# Side-chain edits at the interface of a minibinder with RecX

The target was the regulatory protein RecX from Legionellaceae, a member of a family known to modulate the recombinase RecA. Its site was largely helical and rich in arginine and lysine, with leucine and aromatic side chains exposed among them.

Target sequence, possibly a single domain: MTKAFDSALRLLTRREYSAMELCDKLKQKGFSTNDVQNALYECQRLGYQSDVRFVENYIRVRIHQGYGPLKIRQELKNKGIDPDLIQSVLHQEKDNWVNYALRAWEKKFKRQDDFSYSEIQKQQRFLLYRGFDRDVISKVFKEVKSSYLI

Starting binder: SSEDEEELLEDFLIIREIMKKLRKSSGGGSSFFEDYDDDDDDDKESPKEQALYEILKYLNDIFEKEKQ

Backbone model:
Amino acid sequence: MTKAFDSALRLLTRREYSAMELCDKLKQKGFSTNDVQNALYECQRLGYQSDVRFVENYIRVRIHQGYGPLKIRQELKNKGIDPDLIQSVLHQEKDNWVNYALRAWEKKFKRQDDFSYSEIQKQQRFLLYRGFDRDVISKVFKEVKSSYLI
Amino acid sequence: SSEDEEELLEDFLIIREIMKKLRKSSGGGSSFFEDYDDDDDDDKESPKEQALYEILKYLNDIFEKEKQ
């Protein structure tokens, strides 16, 4: 067991890492590029590092934190994840984004007390910032409006 | 050998789950949803966490010896 592999295994025992993030961490610890690549290869061969598990866990965590697919995709892209893998896992949630956006809305605003255009636009900008698309946001406010008109 | 590799990975994933539980109970941590913060790298390992890692090293070393 090399020192680089030992260091990688310690990191991976605590949480999932993307291949790129793991390599960056090992380089920060002072290991050579060659030692880092060999350690990564061994971790991947044994299954200790998996971008698939990383993406599945990352998406689950970010959804719980109230983020939408547009933001999550950009974050995973920046972590060196294959775009096809990102799209594949995000697509598994295709029917859930309205419910997730509604949950994020409820957590931030609690309830709808003000139906002014300025307040609604503020709330829509919040959901856009969280990475929900306009179709999902429209359905959220259709649901919110329906709940308060009964 | 393929079955042995799958068992090693299963043991690794179990050990990670135990590690997460230990960090949660000792650190008063809110959730796993902060796993991606750099602050996690600065935390000291407890004696229990160190022991779990040594078990994983042992299992990995035995597996690699048996391949020879």

The 68-residue binder presented two helices and a long, acidic connecting loop. All structures and effects on binding described here came from computation rather than experiment. Each candidate was compared with the baseline, the best design up to that point.

## p.Leu56Asp and p.Asp61Asn

Both edits lay in the binder's second helix, where Leu56 rested against target Leu9 and Asp61 grazed target Met1. The candidate was predicted to bind far less strongly than the baseline and was set aside. No reliable placement on the target emerged. A carboxylate pressed against a leucine was the likelier cause, although neither edit was tested alone.

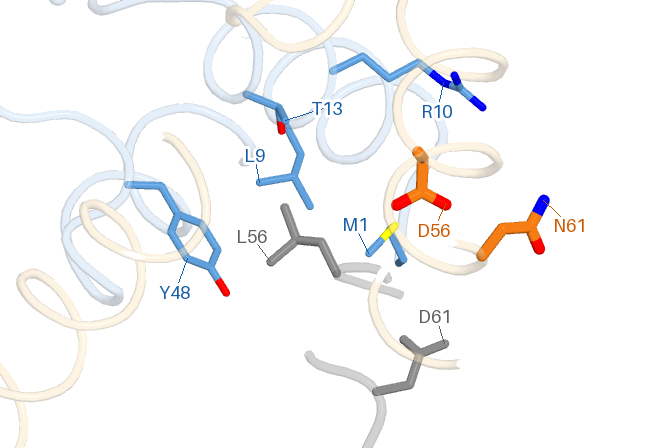
The p.Leu56Asp and p.Asp61Asn candidate overlaid on the baseline pose near target Met1 and Leu9, with old side chains gray, new ones orange and target residues blue. The close-ups each come from a single predicted structure, whose polar contacts are dashed; only those that persist from model to model count as bonds in the text.

## p.Tyr36Phe

Tyr36, in the binder's loop, lay against target Phe54, Tyr58 and Val61 and hydrogen-bonded to Asn57. With p.Tyr36Phe, predicted affinity stayed about where it was, and the baseline stood. The phenylalanine retained only the contacts with Phe54 and Tyr58, suggesting that the hydroxyl and its bond contributed little.

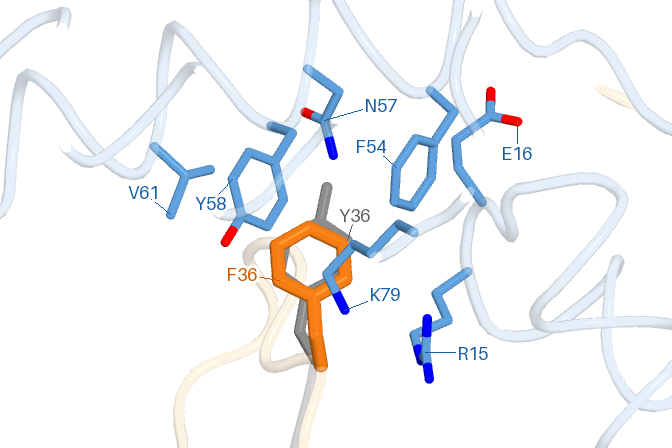
The p.Tyr36Phe edit beside target Phe54, Asn57, Tyr58 and Val61.

## p.Glu5His

In the binder's first helix, Glu5 formed a salt bridge with target Arg45 and touched Leu46. The computed consequence of p.Glu5His for complex formation was negligible, and the edit was not adopted here. Histidine still touched Leu46 and hydrogen-bonded to the backbone of target Arg45, Leu46 and Gly47, perhaps compensating for the lost charge pair.

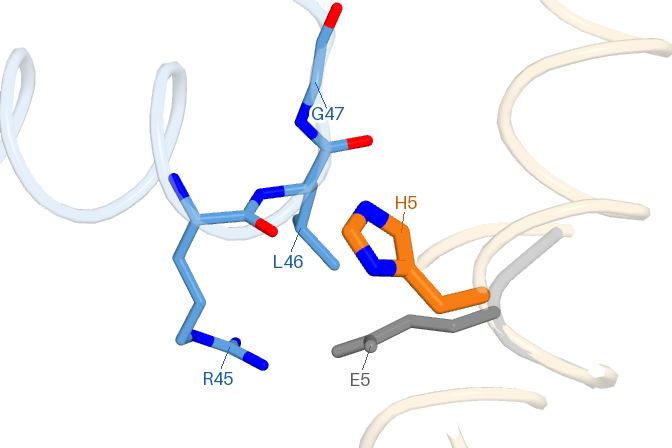
The p.Glu5His edit beside target Arg45, Leu46 and Gly47.

## p.Ile15Lys and p.Tyr53Val

Binder Ile15, in the first helix, only brushed target Thr13. Binder Tyr53, in the second, covered target Asp6, Leu9 and Arg10 and hydrogen-bonded to the side chain and backbone of Asp6. These edits severely undermined the modelled interaction and were discarded. The complex had no dependable geometry. Valine probably could not span the surface covered by the ring, but a lysine near this basic site may also have contributed.

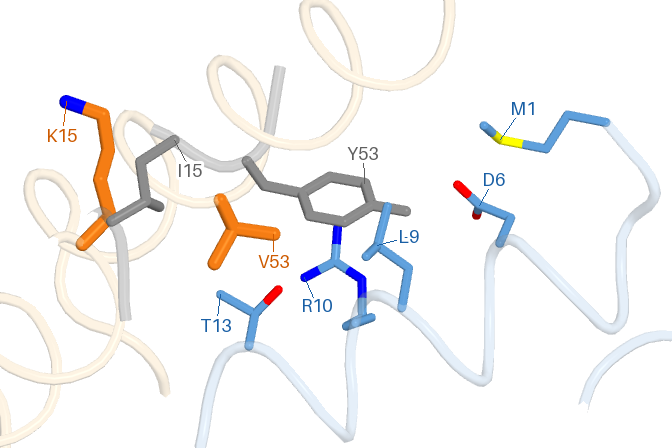
The p.Tyr53Val and p.Ile15Lys edits with target Asp6, Leu9, Arg10 and Thr13.

## p.Phe33Trp and p.Glu34Asp

In the binder's loop, Phe33 leaned on target Val61 and His64, while Glu34 had no persistent partner. The edits were predicted to be inconsequential and were not retained. Tryptophan preserved both contacts and added a backbone hydrogen bond with target Gln65, while Asp34 remained unengaged. The larger ring apparently fitted without offering a net advantage.

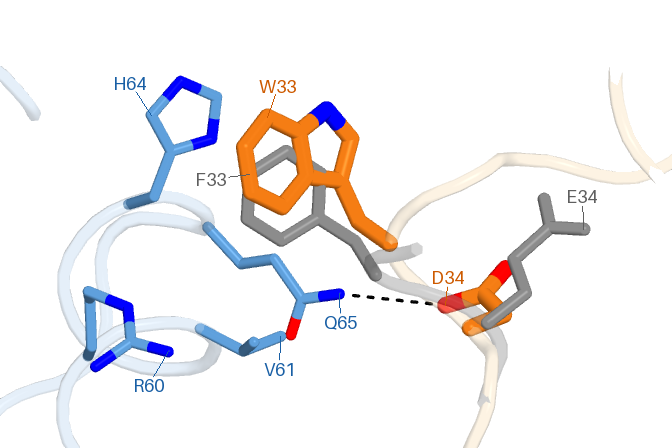
The p.Phe33Trp and p.Glu34Asp edits near target Val61, His64 and Gln65.

## p.Phe12Leu and p.Met19Ser

In the binder's first helix, Phe12 nestled among target Leu9, Leu12, Thr13 and Tyr48, and Met19 touched Thr13. With both replaced, the binder was expected to bind much worse, so the baseline remained. The new leucine reached only Tyr48, and the serine scarcely met Thr13 and Arg14. Incomplete filling of the hydrophobic patch was a plausible explanation, though the two shortened side chains could have shared responsibility.

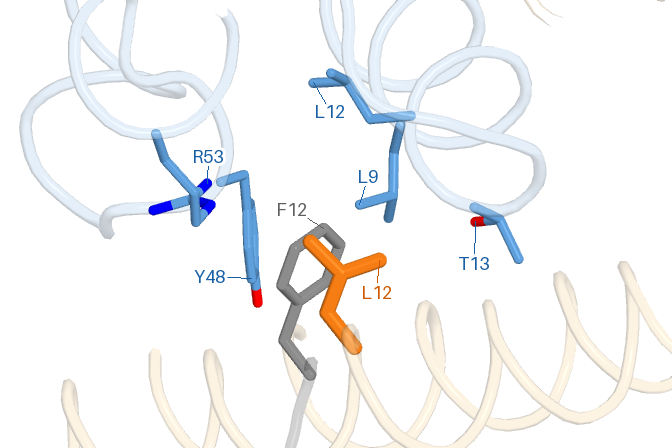
The p.Phe12Leu edit among target Leu9, Leu12, Thr13 and Tyr48.

## p.Phe12Gln

This candidate changed only binder Phe12, the ring lying against target Leu9, Leu12, Thr13 and Tyr48. It appeared in the model to bind far less strongly than the baseline and was rejected. No trustworthy arrangement of the complex was found. A flexible side chain ending in a polar amide presumably could not replace the broad, nonpolar face of the ring.

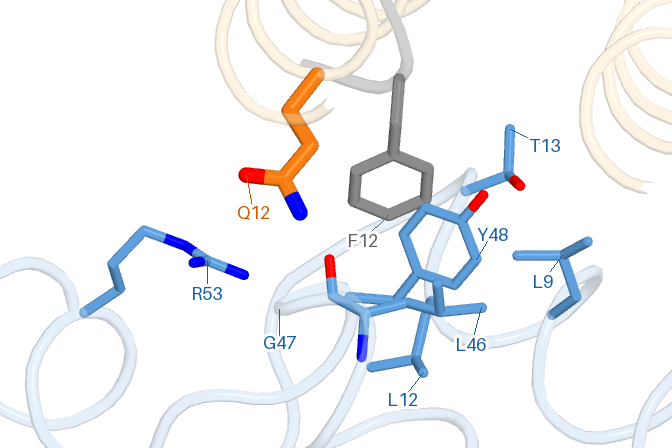
The p.Phe12Gln candidate superimposed on the baseline pose near target Leu9, Leu12, Thr13 and Tyr48.

## p.Phe12Ser

Serine next replaced binder Phe12 at the same patch around target Leu9 and Tyr48. Predicted affinity fell steeply, and phenylalanine was kept. The binder again lacked a well-defined position. Together, the leucine, glutamine and serine candidates suggested a need for both bulk and hydrophobicity, possibly for an aromatic ring specifically.

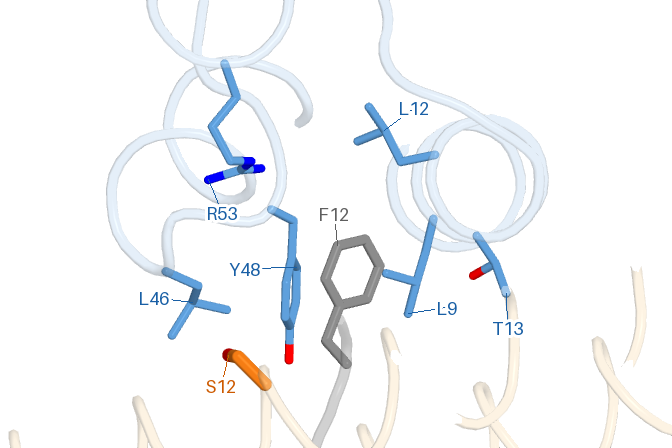
The p.Phe12Ser candidate superimposed on the baseline pose near target Leu9, Leu12, Thr13 and Tyr48.

## p.Asp38Tyr and p.Asn60Phe

Asp38, in the binder's loop, had no lasting target contact, whereas Asn60, in its second helix, hydrogen-bonded to target Tyr48. The pair made essentially no difference to computed complex formation and was not carried forward.

Tyr38 settled against target Arg15, Phe54, Tyr58 and Val61 and bonded to Asn57, but binder Tyr36 lost its hold on Phe54 and Asn57. One tyrosine thus seemed largely to take over from another. Phe60 exchanged the hydrogen bond for packing against target Met1, Phe5 and Leu46. Opposing effects of the two edits could not be excluded.

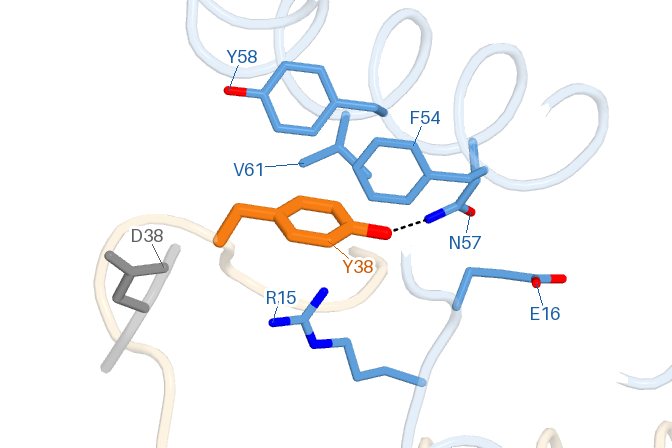
The p.Asp38Tyr edit near target Arg15, Phe54, Asn57, Tyr58 and Val61, with the old binder overlaid on the new pose.

## p.Phe33Asp and p.Tyr36Phe

These edits altered two rings in the binder's loop: Phe33, against target Val61 and His64, and Tyr36, against Phe54, Asn57, Tyr58 and Val61. The predicted interaction was essentially undisturbed, and the baseline stood. Asp33 made only a glancing contact with target Gln65, while Phe36 touched all four of the tyrosine's partners. A ring at binder position 33 therefore seemed dispensable.

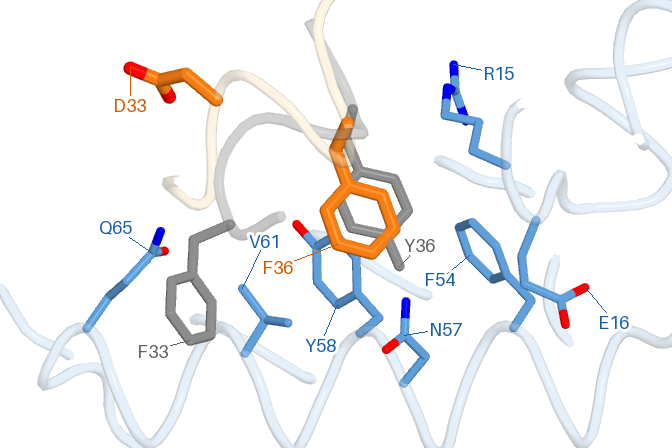
The p.Tyr36Phe and p.Phe33Asp edits near target Phe54, Asn57, Tyr58, Val61 and Gln65.

## p.Asp40Tyr and p.Glu64Arg

Asp40, in the binder's loop, made a backbone hydrogen bond with target Arg14. Glu64, in its second helix, paired with target Arg45 but lay near the like-charged Glu42. The combination was computed to be detrimental and was dropped.

Tyr40 packed against target Leu11 and Arg14 in place of the hydrogen bond. Arg64 reversed the charge relationships, pairing with Glu42 while approaching Arg45, and nearby binder Phe63 lost contact with target Leu46. Repulsion may have loosened this end of the helix, but the edits were not separated.

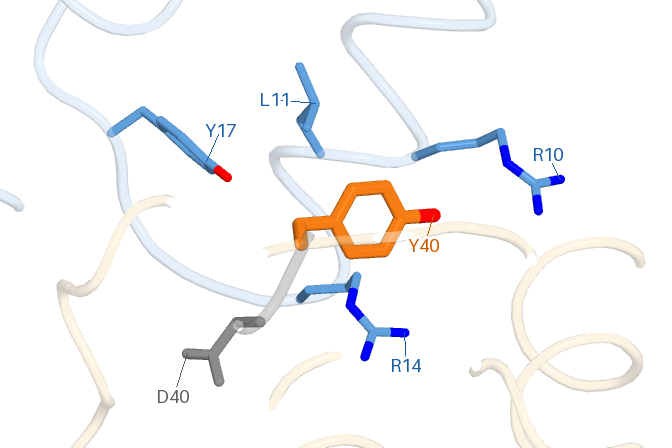
The p.Asp40Tyr edit near target Arg10, Leu11, Arg14 and Tyr17.

## p.Tyr53Phe

This edit removed the hydroxyl from binder Tyr53, which bonded to target Asp6 and lay across Leu9 and Arg10. The binder was expected to bind about equally well, and tyrosine stayed. Phenylalanine lost the hydrogen bonds but covered the same residues and also reached target Thr13. Read alongside the valine-containing candidate, this suggested that the ring mattered more than its hydroxyl.

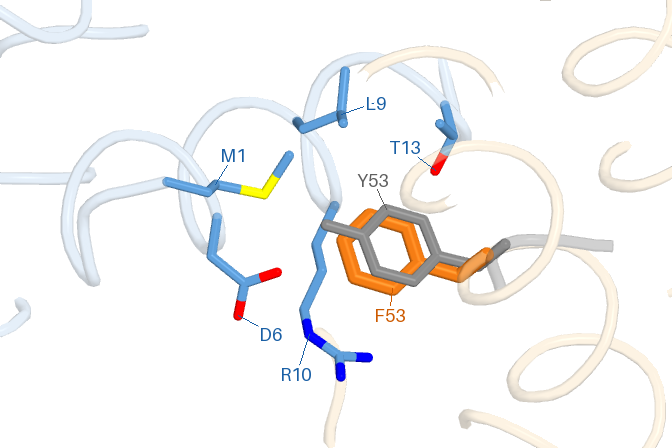
The p.Tyr53Phe edit beside target Asp6, Leu9, Arg10 and Thr13.

## p.Glu45Phe

Glu45, late in the binder's loop, formed a salt bridge with target Arg10. The p.Glu45Phe candidate was predicted to bind more strongly and became the baseline.

The ring lay against both Arg10 and Arg14 of the target. Arginine offers an aliphatic stem and a flat cationic head, either of which can pack against an aromatic face, and this may have been worth more than an exposed salt bridge. The loop also gained a backbone hydrogen bond between binder Asp42 and target Arg14, and a salt bridge between binder Asp43 and target Lys29.

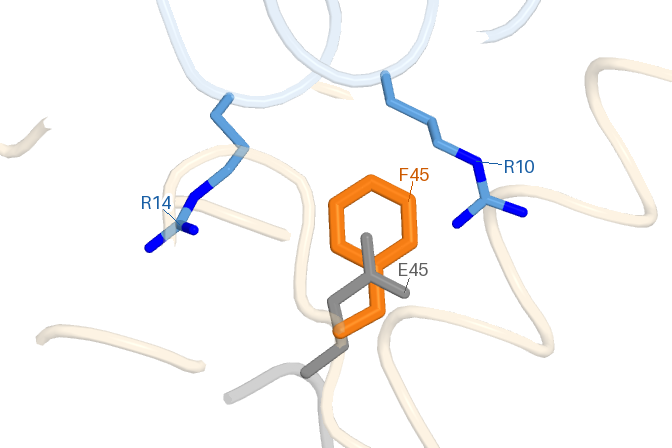
The p.Glu45Phe edit beside target Arg10 and Arg14.

## p.Glu5His and p.Leu13Phe

In the new baseline's first helix, Glu5 only skimmed target Arg45 and Leu46, and Leu13 made marginal contact with target Glu16 and Arg53. With these edits, predicted affinity rose, and both were carried forward.

His5 touched target Leu46 and bonded to its backbone. Phe13 packed against target Arg53, another pairing of a ring with arginine, and binder Arg16 gained a bond to the backbone of target Arg15. The earlier neutrality of p.Glu5His pointed toward Phe13, but that comparison used a different baseline, so neither edit could be credited alone.

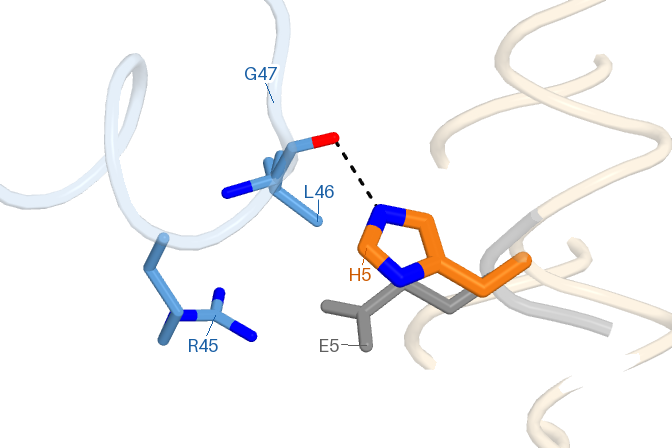
The p.Glu5His edit beside target Arg45, Leu46 and Gly47.

## p.Asp43Leu

Asp43, in the binder's loop, formed a salt bridge with target Lys29. Replacing it had no appreciable consequence for modelled complex formation, and the baseline was kept. Leucine gave up the bridge and only grazed target Arg14. The charge pair probably contributed little, as is common where water competes for both partners.

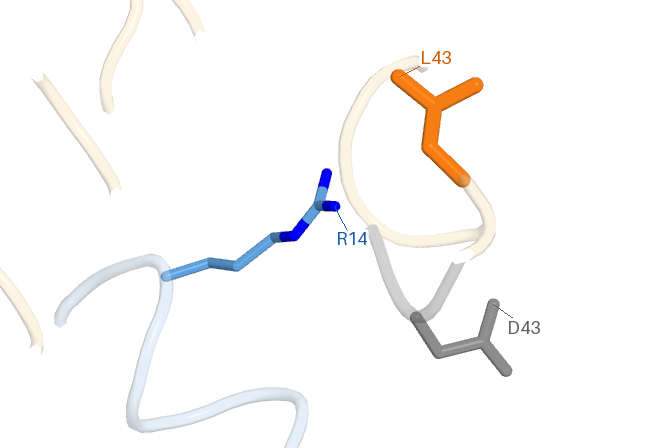
The p.Asp43Leu edit near target Arg14, with the old binder overlaid on the new pose.

## p.Asn60Ile

Binder Asn60, in the second helix, both hydrogen-bonded to and packed against target Tyr48. The edit undermined the predicted interaction and was not retained. Isoleucine touched target Leu9 and Tyr48, but the hydrogen bond disappeared, as did the contact between binder Leu8 and Tyr48. Because phenylalanine had been tolerated here alongside p.Asp38Tyr, the lost bond was an incomplete explanation. The branched side chain may have fitted poorly, or lacked the ring's reach to compensating contacts.

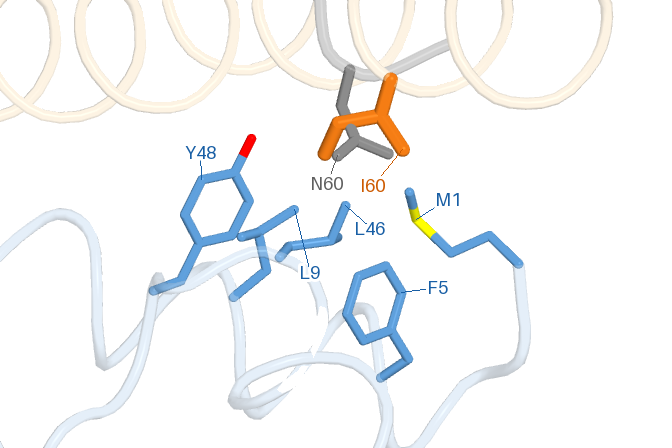
The p.Asn60Ile edit near target Leu9, Leu46 and Tyr48.

## The resulting design and the preferences of the site

The best design combined p.Glu45Phe, p.Glu5His and p.Leu13Phe. It was predicted to bind better than the starting binder, with a confidently modelled interface.

Final sequence: SSEDHEELLEDFFIIREIMKKLRKSSGGGSSFFEDYDDDDDDDKFSPKEQALYEILKYLNDIFEKEKQ

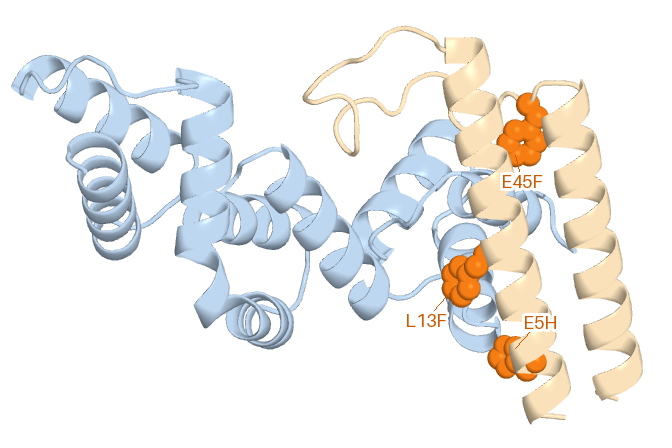
The whole final complex, with the target pale blue, the binder pale orange and side chains that differ from the start shown as orange spheres.

The predictions favored a hydrophobic core around target Leu9, Leu12, Thr13 and Tyr48. Binder Phe12 had the clearest role, since every candidate replacing it was computed to bind far worse. On evidence partly or wholly from paired edits, the core also preferred tyrosine or phenylalanine at binder position 53 and leucine at 56. Asparagine suited binder position 60, opposite target Tyr48.

Around this core, the predictions favored aromatic rings against target arginines: binder Phe45 on Arg10 and Arg14 and, less certainly, Phe13 on Arg53, introduced together with His5. Binder position 36 accepted tyrosine or phenylalanine against target Phe54 and Tyr58, while positions 33 and 43 were permissive.

The changes to avoid, by these predictions, were smaller or polar side chains in the core, isoleucine at binder position 60, and the combination of Tyr40 with Arg64. Despite the site's positive charge, individual salt bridges often proved replaceable, and the models were most sensitive to how well its nonpolar surface was covered.